The surface our binder covers is a patch of loops and strands, edged by helical residues, on a CBS domain-containing protein from Gammaproteobacteria. It offers hydrophobic side chains, exposed backbone and a scattering of charges.

Here is the target: MRSTAVKDHISKIHLVFNPDMDVTNAINKLVELKINAAPVVNDQGDVVGLLTERDCLSAALKSGYFAESVGKVSDFMSKDVRLIEADESILHVAEQAEHERLKQYLVLDENRLIGYLGHHEILKALIVLRGAV

And here is our starting minibinder, 67 residues long: DEALEDFLYLFVNFPFTAGDDDEKDKKIYKAFFRKNYGEERGLSEDEADRLFDELMARAAEILKKLQ

The two are predicted to dock like this:
Amino acid sequence: MRSTAVKDHISKIHLVFNPDMDVTNAINKLVELKINAAPVVNDQGDVVGLLTERDCLSAALKSGYFAESVGKVSDFMSKDVRLIEADESILHVAEQAEHERLKQYLVLDENRLIGYLGHHEILKALIVLRGAV
Amino acid sequence: DEALEDFLYLFVNFPFTAGDDDEKDKKIYKAFFRKNYGEERGLSEDEADRLFDELMARAAEILKKLQ
Repeated sequence: MRSTAVKDHISKIHLVFNPDMDVTNAINKLVELKINAAPVVNDQGDVVGLLTERDCLSAALKSGYFAESVGKVSDFMSKDVRLIEADESILHVAEQAEHERLKQYLVLDENRLIGYLGHHEILKALIVLRGAV
Repeated sequence: DEALEDFLYLFVNFPFTAGDDDEKDKKIYKAFFRKNYGEERGLSEDEADRLFDELMARAAEILKKLQ
């Protein structure tokens, strides 16, 4: 069965970061665990951003590749992450992302954060859906 | 309990994400668990915290067996 619902195409949340964590430590953990993004969560349990591989690349380039400490997760995280509902169509989300040049979404199911979508997840979904005859 | 299984996977990864401040990271994971699991299930803060601690202990045992 091939579903267009966003919830069937998300990346699940495997780790979270605090905003005050050294960004180099966060980069190392994403690379070690082969995770392309993780939510950033404050002391109240609220998601305040998303740290992505692209954010990490920007941090690494600003540090000149070898700085031991270049800043906190909150200095580099994406703060303007769009929210979408679990039952929305991935096809509609893909069109919106291309049109508005949006890169990352947080996915909610009745106010519970269940995952995220980036370009990787969207492309994978489009390939899977095209495979339907 | 698919949501609970997703949180168990998150807790298995916790020892690898804990930097120099394990207690701060633990507070953040606990607050995240309360908000994204406990509230949906109608758990009190005490019930959510106790369940969080149980899941963390299970994750630690799983990691020990994998080593």

However plausible they seem, the structures and binding effects are all computed predictions, with nothing measured.

Two binder helices make the interface. The first lies along target Lys12, His14 and Leu15, and the second sets binder Ile28, Tyr29 and Phe32 against the area around target Val16 and Val41. Every change is made in the binder, on the best design so far, which I call the parent sequence.

We begin with tyrosine 9 to histidine, isoleucine 28 to glutamine and phenylalanine 32 to tyrosine. The predicted binding outlook is negative. In the parent sequence, Tyr9 rests on target His14, while binder Ile28 and Phe32 share target Val41. Added polarity may suit that hydrophobic patch poorly, but the mutant cannot be placed reliably, so its contacts are unknown.

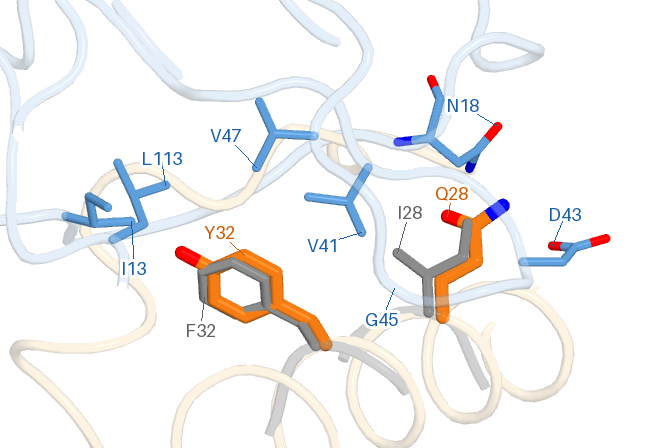
Phenylalanine 32 to tyrosine and isoleucine 28 to glutamine are overlaid on the parent's pose, with old side chains gray, new ones orange and target residues, including Asn18, Val41 and Leu113, blue. The close-ups each come from a single predicted structure, whose polar contacts are dashed; some don't hold up in repeat predictions, and the text doesn't count them.

Next come leucine 10 to tyrosine, threonine 17 to aspartate, glycine 19 to aspartate and phenylalanine 32 to leucine. This mutant is predicted to bind less strongly. No dependable pose emerges. Possible costs include a charge where binder Thr17 meets target Leu15, and the loss of the ring that covers target Val16, Val41 and Leu113.

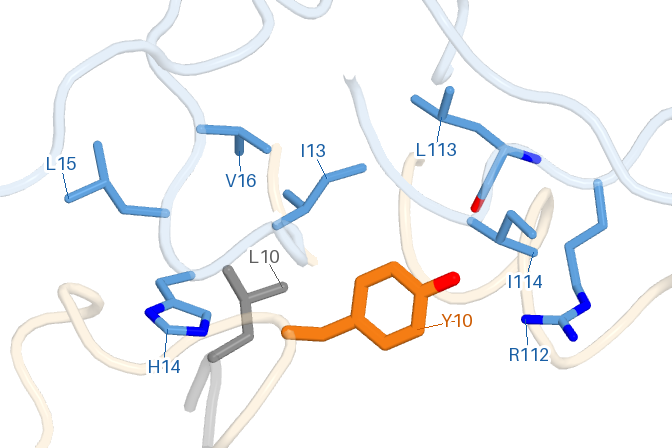
Leucine 10 to tyrosine is overlaid on the parent's pose beside target Ile13, His14 and Leu15.

Carrying leucine 10 to lysine, asparagine 13 to tyrosine, alanine 31 to threonine and lysine 35 to methionine, the binder is impaired in predicted binding. Its placement is uncertain, but methionine cannot keep Lys35's salt bridge to target Asp46, and lysine puts a charge where leucine leans on target His14.

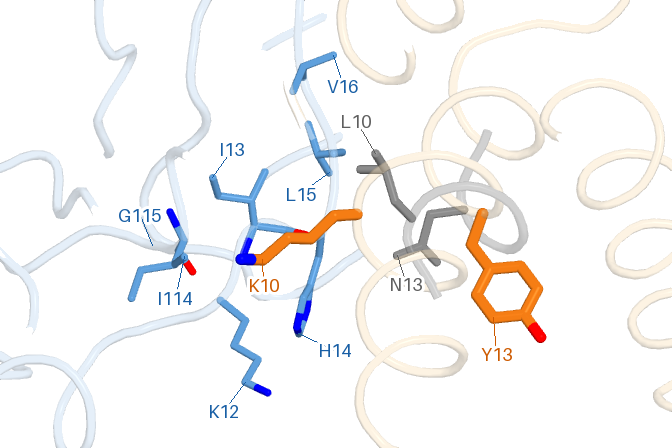
Leucine 10 to lysine and asparagine 13 to tyrosine are overlaid on the parent's pose near target Lys12 through Val16.

For asparagine 36 to glutamine alone, the computed outlook is negative. Binder Asn36 touches target Leu113 and hydrogen-bonds to its backbone. Glutamine holds the same amide one carbon farther out, which may fit this parent poorly, though we have no trustworthy pose to check.

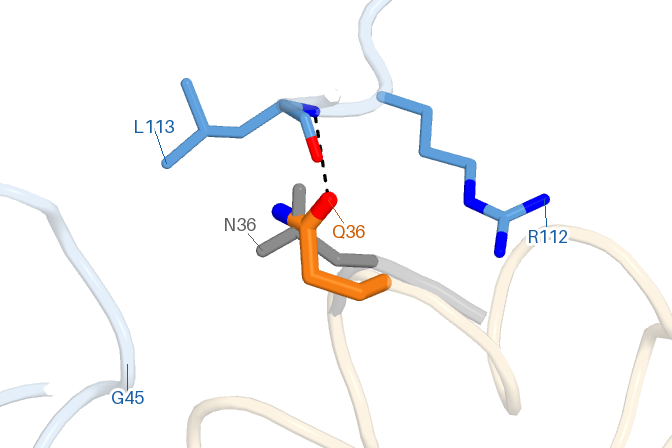
Asparagine 36 to glutamine appears with target Gly45, Arg112 and Leu113.

Now take leucine 10 to alanine, alanine 31 to lysine, phenylalanine 32 to tyrosine and lysine 35 to arginine. This mutant is expected to bind more weakly. Alanine offers target His14 less surface, and tyrosine brings a hydroxyl toward the target's valines. With the pose unresolved, both explanations remain guesses.

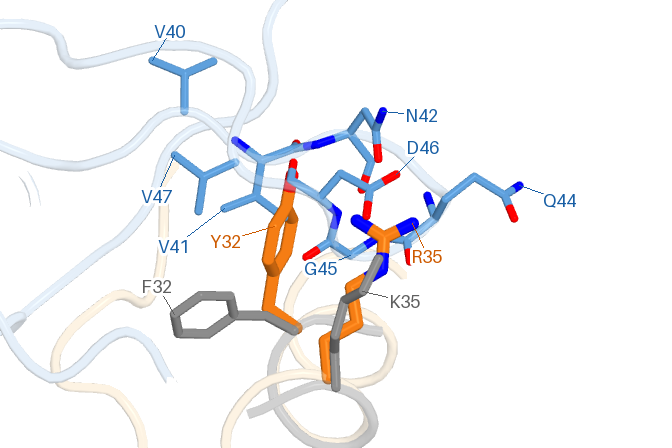
Phenylalanine 32 to tyrosine and lysine 35 to arginine are superimposed on the parent's pose near target Val41, Gly45 and Asp46.

With aspartate 6 to glutamine, tyrosine 9 to glutamate and alanine 31 to arginine, modelled binding falls below that of the parent sequence. The mutant finds no clear placement. It gives up the charge that pairs with target Lys12 and the ring on target His14, and either loss could matter.

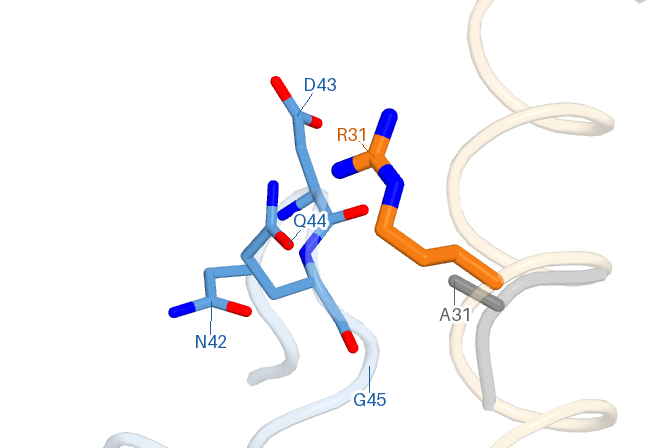
Alanine 31 to arginine is overlaid on the parent's pose beside target Asn42 through Gly45.

For aspartate 6 to asparagine, threonine 17 to proline, alanine 18 to glycine and phenylalanine 32 to leucine, the predicted outlook is unfavorable. We cannot read the new contacts, but proline and glycine may destabilize the binder's first helix, and asparagine cannot form the salt bridge to target Lys12.

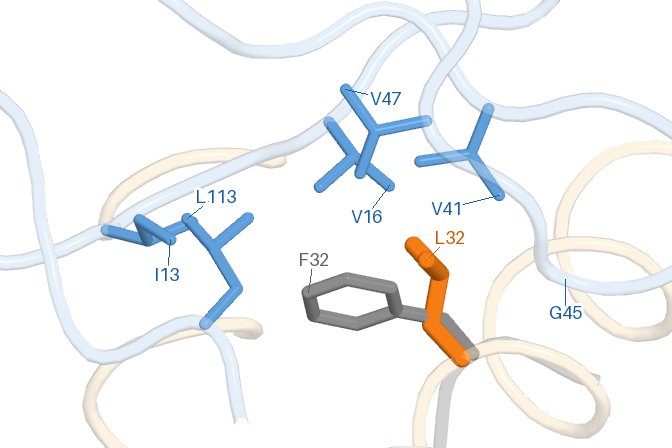
Phenylalanine 32 to leucine is superimposed on the parent's pose among target Val16, Val41, Val47 and Leu113.

The alanine 31 to leucine mutant is predicted to bind less tightly. Binder Ala31 only grazes the target loop from Asp43 to Gly45. There may be little room for anything larger, although no reliable structure confirms a clash.

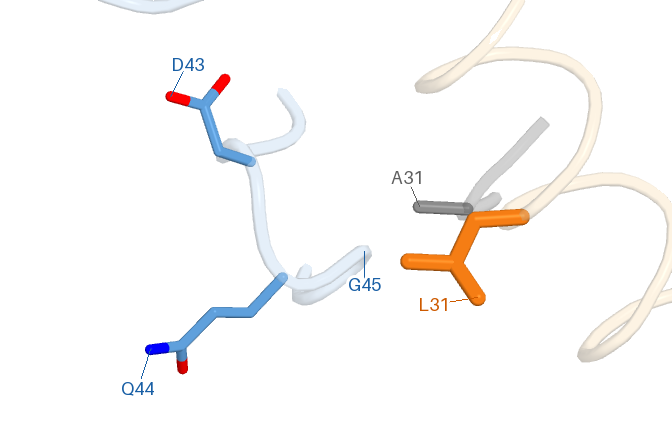
Alanine 31 to leucine faces target Asp43, Gln44 and Gly45.

Carrying aspartate 6 to glutamine, phenylalanine 16 to glutamate and threonine 17 to aspartate, the binder loses predicted affinity. Binder Phe16 brushes target Lys29, so an acid there could in principle find a partner, but no settled pose appears. Losing the bridge to target Lys12, or bringing charge near target Leu15, may be responsible.

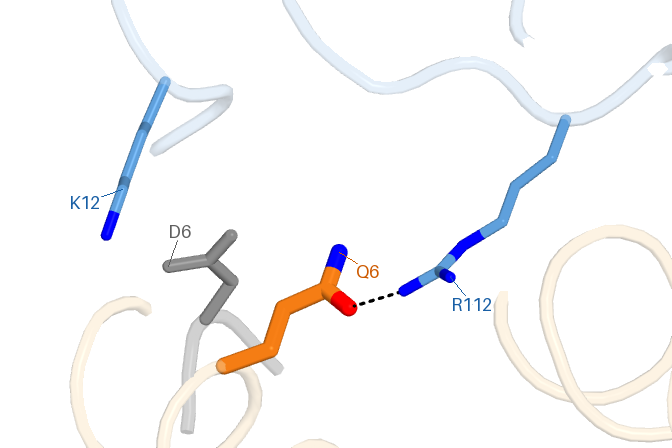
Aspartate 6 to glutamine appears with target Lys12 and Arg112.

Next are phenylalanine 16 to isoleucine, aspartate 25 to arginine and alanine 31 to valine. The computed outlook is negative. All three original residues only skim the target, and the mutant's position is uncertain, so contacts explain little. Crowding at binder position 31 is again possible.

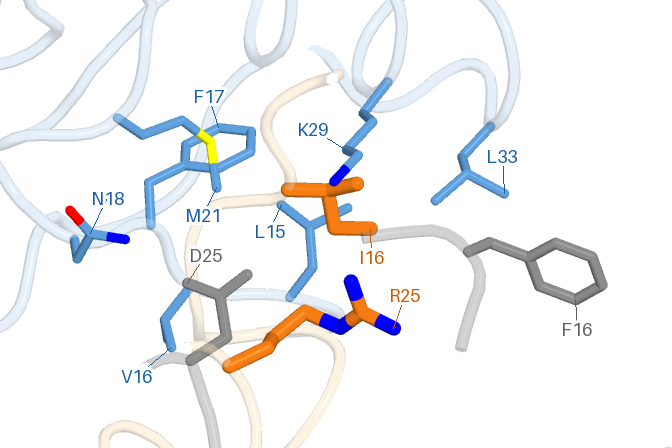
Phenylalanine 16 to isoleucine and aspartate 25 to arginine are overlaid on the parent's pose near target Asn18 and Lys29.

The glutamate 40 to aspartate mutant is predicted to bind about as strongly as the parent sequence. Binder Glu40 forms a salt bridge with target Arg112. Aspartate keeps the charge on a shorter arm, but without a firm pose we cannot tell whether the bridge survives. The starting design remains our parent.

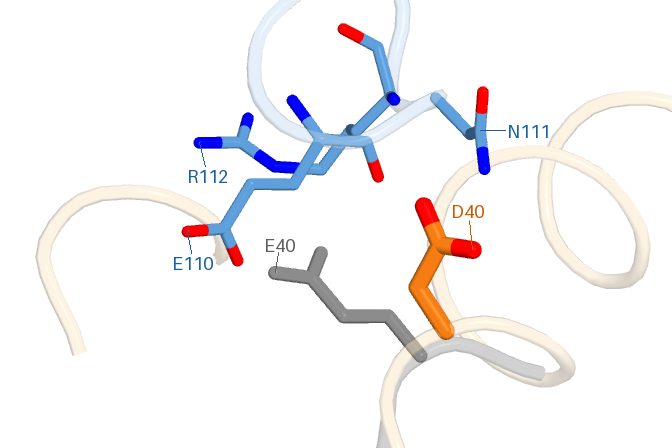
Glutamate 40 to aspartate sits beside target Glu110, Asn111 and Arg112.

Carrying leucine 10 to methionine, the binder is improved in predicted binding. Leucine lies against target His14, whereas methionine reaches target Ile13 as well. Its longer, flexible side chain may follow this loop more closely while staying hydrophobic. This mutant becomes the parent sequence.

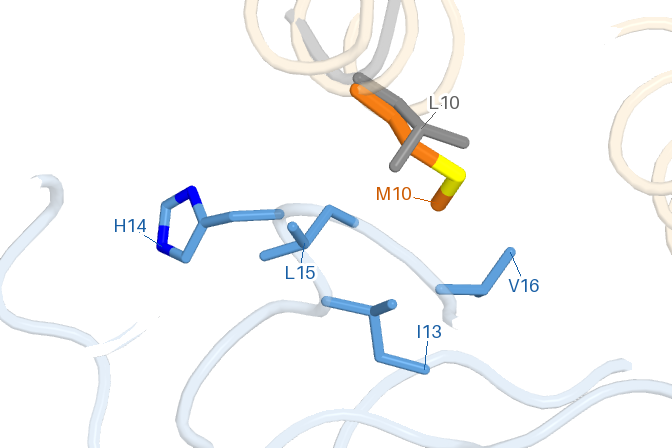
Leucine 10 to methionine lies along target Ile13 through Val16.

For phenylalanine 14 to asparagine, alanine 31 to arginine, phenylalanine 32 to glutamine and glutamate 40 to arginine, the predicted outlook is strongly negative. No convincing pose is found. Plausibly, glutamine covers the hydrophobic patch around target Val41 poorly, while binder Arg40 would face a like charge in target Arg112.

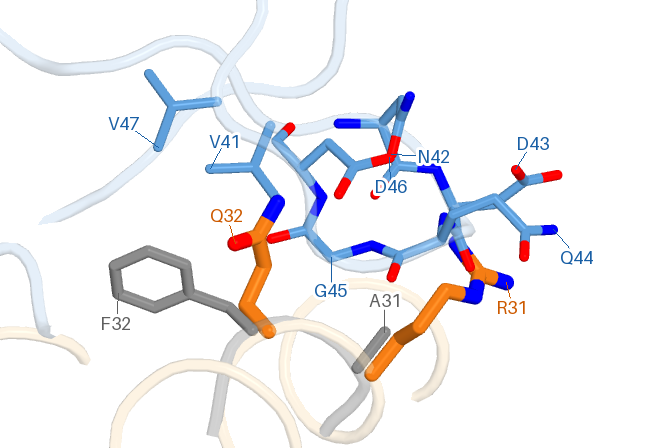
Phenylalanine 32 to glutamine and alanine 31 to arginine are overlaid on the parent's pose along target Val41 through Val47.

Now consider phenylalanine 16 to arginine, alanine 18 to phenylalanine and glutamate 40 to leucine. This mutant is expected to bind more strongly. Binder Phe18 meets target Met21, as alanine does in the parent, and binder Arg16 just reaches target Leu33. The parent's Glu40 by now merely rests against target Arg112; leucine keeps that contact and adds target Asn111, suggesting that nonpolar packing serves well here.

Elsewhere, binder Asp6 gains a salt bridge to target Arg112, binder Tyr9 settles on target His14, and binder Thr17 gains a backbone hydrogen bond to target Lys29. No single change can take the credit, and all three enter the parent sequence.

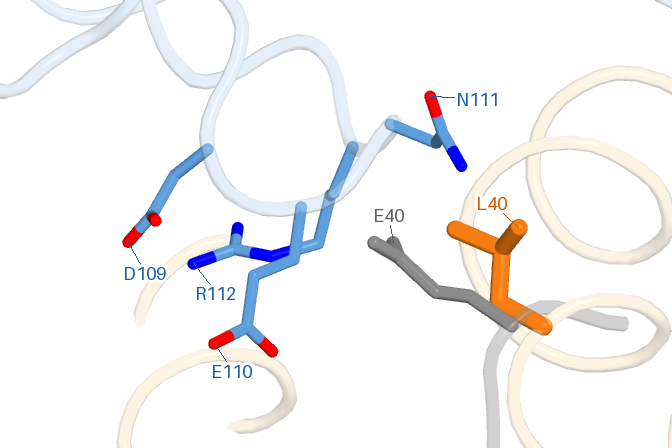
Glutamate 40 to leucine appears with target Asp109 through Arg112.

With methionine 10 back to leucine, the binder is essentially unchanged in predicted binding. Leucine now touches target Ile13, His14 and Leu15, but binder Tyr9 loses target His14 and binder Phe32 loses target Val16, among other shifts. These may cancel, so methionine's advantage seems to depend on context. The parent sequence keeps Met10.

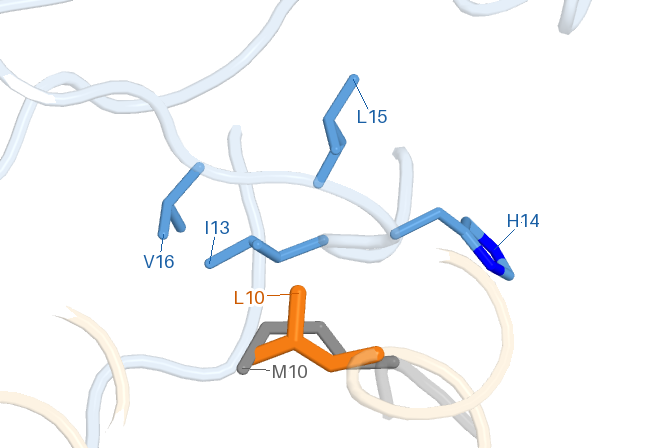
Methionine 10 to leucine is shown against target Ile13 through Val16.

For threonine 17 to valine, aspartate 25 to methionine, asparagine 36 to glutamine and aspartate 46 to glutamate, the computed outlook is positive. Valine swaps a hydroxyl for a methyl, keeping the packing and backbone hydrogen bond with target Lys29 and adding target Leu15. Methionine trades a hydrogen bond to target Asn18 for packing against target Phe17 and Asn18.

Binder Gln36 keeps the bond to the backbone of target Leu113 but loses asparagine's packing, and binder Glu46 has no lasting target contact. Wider hydrophobic coverage may explain the gain, though nothing isolates it; remember that Gln36 alone fares worse in the starting design. All four changes join the parent sequence.

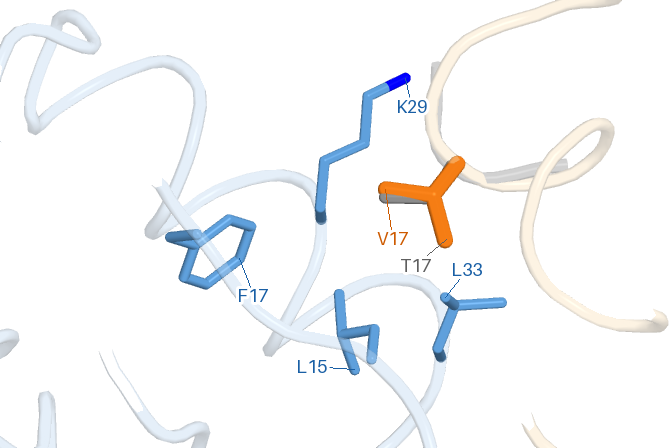
Threonine 17 to valine sits among target Leu15, Phe17, Lys29 and Leu33.

Next we have valine 17 to glutamate, tyrosine 29 to histidine, glutamine 36 to glutamate and leucine 40 to lysine. This mutant is predicted to bind far less strongly. The hydrogen bonds at binder positions 17, 29 and 36 survive, and Lys40 adds one to the backbone of target Asn111. But Val17's packing on target Leu15 and Lys29 disappears, as does Leu40's on target Asn111 and Arg112, and binder Asn13 loses its bond to target His14. The remaining hydrogen bonds apparently cannot compensate.

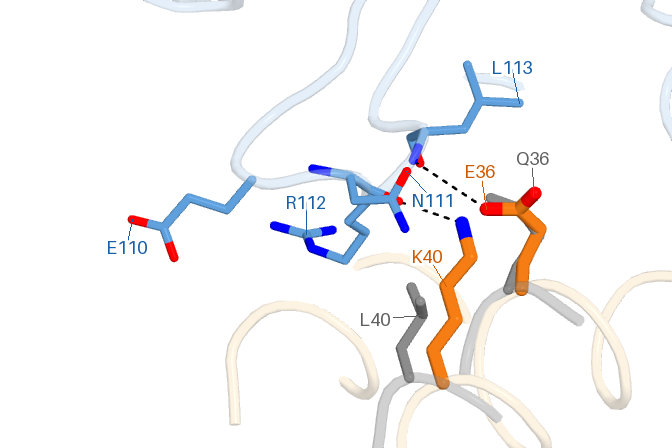
Leucine 40 to lysine and glutamine 36 to glutamate face target Glu110 through Leu113.

Carrying phenylalanine 11 to tyrosine, proline 15 to leucine and lysine 30 to arginine, the binder is severely impaired in modelled binding. None of the original residues consistently touches the target, and the mutant has no secure placement, so contacts do not explain this. The binder's own shape may be disturbed.

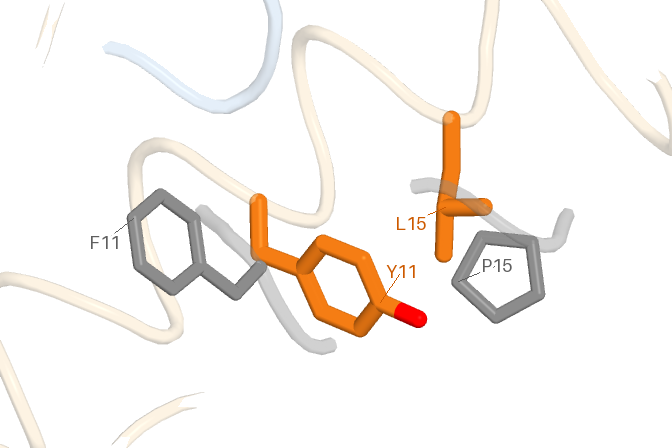
Phenylalanine 11 to tyrosine and proline 15 to leucine are overlaid on the parent's pose, with no target residue near enough to draw.

For asparagine 13 to threonine, valine 17 to tryptophan and phenylalanine 32 to valine, the predicted outlook is sharply negative. The new contacts are unknown. Threonine may fall short of the backbone of target His14, tryptophan may crowd target Leu15 and Lys29, and valine may leave target Val16, Val41 and Val47 poorly covered.

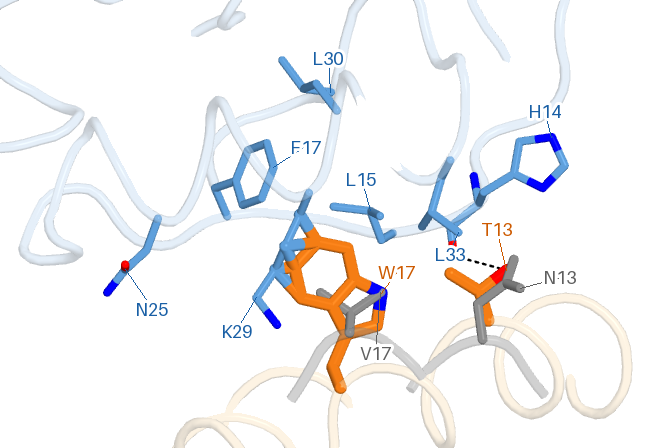
Valine 17 to tryptophan and asparagine 13 to threonine appear near target His14, Leu15 and Lys29.

So our best design carries Met10, Arg16, Val17, Phe18, Met25, Gln36, Leu40 and Glu46. It is predicted to bind far better than the start, with a confidently modelled interface.

Here is its sequence: DEALEDFLYMFVNFPRVFGDDDEKMKKIYKAFFRKQYGELRGLSEEEADRLFDELMARAAEILKKLQ

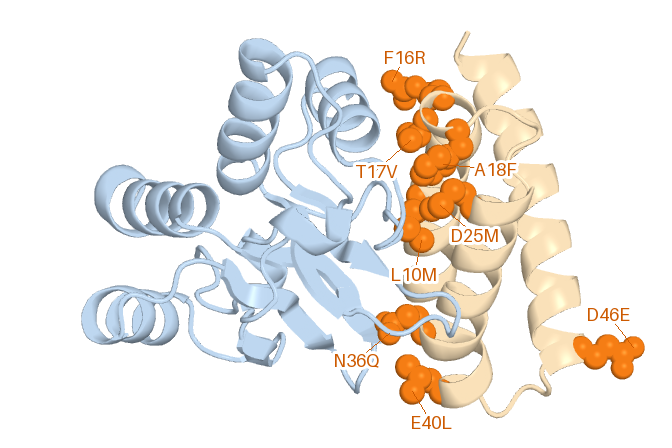
The whole final complex shows the target in pale blue and the binder in pale orange, with side chains that differ from the start as orange spheres.

What does this target want? The predictions favor broad hydrophobic coverage. That means binder Ile28 and an aromatic Phe32 over target Val41, and methionine or leucine at binder position 10 against target Ile13 and His14. With support only from combined changes, they also favor binder Val17 on target Leu15, binder Phe18 and Met25 around target Phe17, and binder Leu40 on target Asn111 and Arg112.

Around that packing, binder Asn13, Tyr29 and Gln36 hydrogen-bond to the backbone of target His14, Val16 and Leu113, respectively, while binder Asp6 and Lys35 pair with target Arg112 and Asp46.

On the binder, the predictions argue against enlarging Ala31. Less directly, they discourage replacing Phe32, putting charge at positions 10 or 17, placing a positive residue at 40, and removing either salt bridge. They also favor leaving Phe11, Pro15 and Lys30 alone as a group, even though these make no steady contact with the target.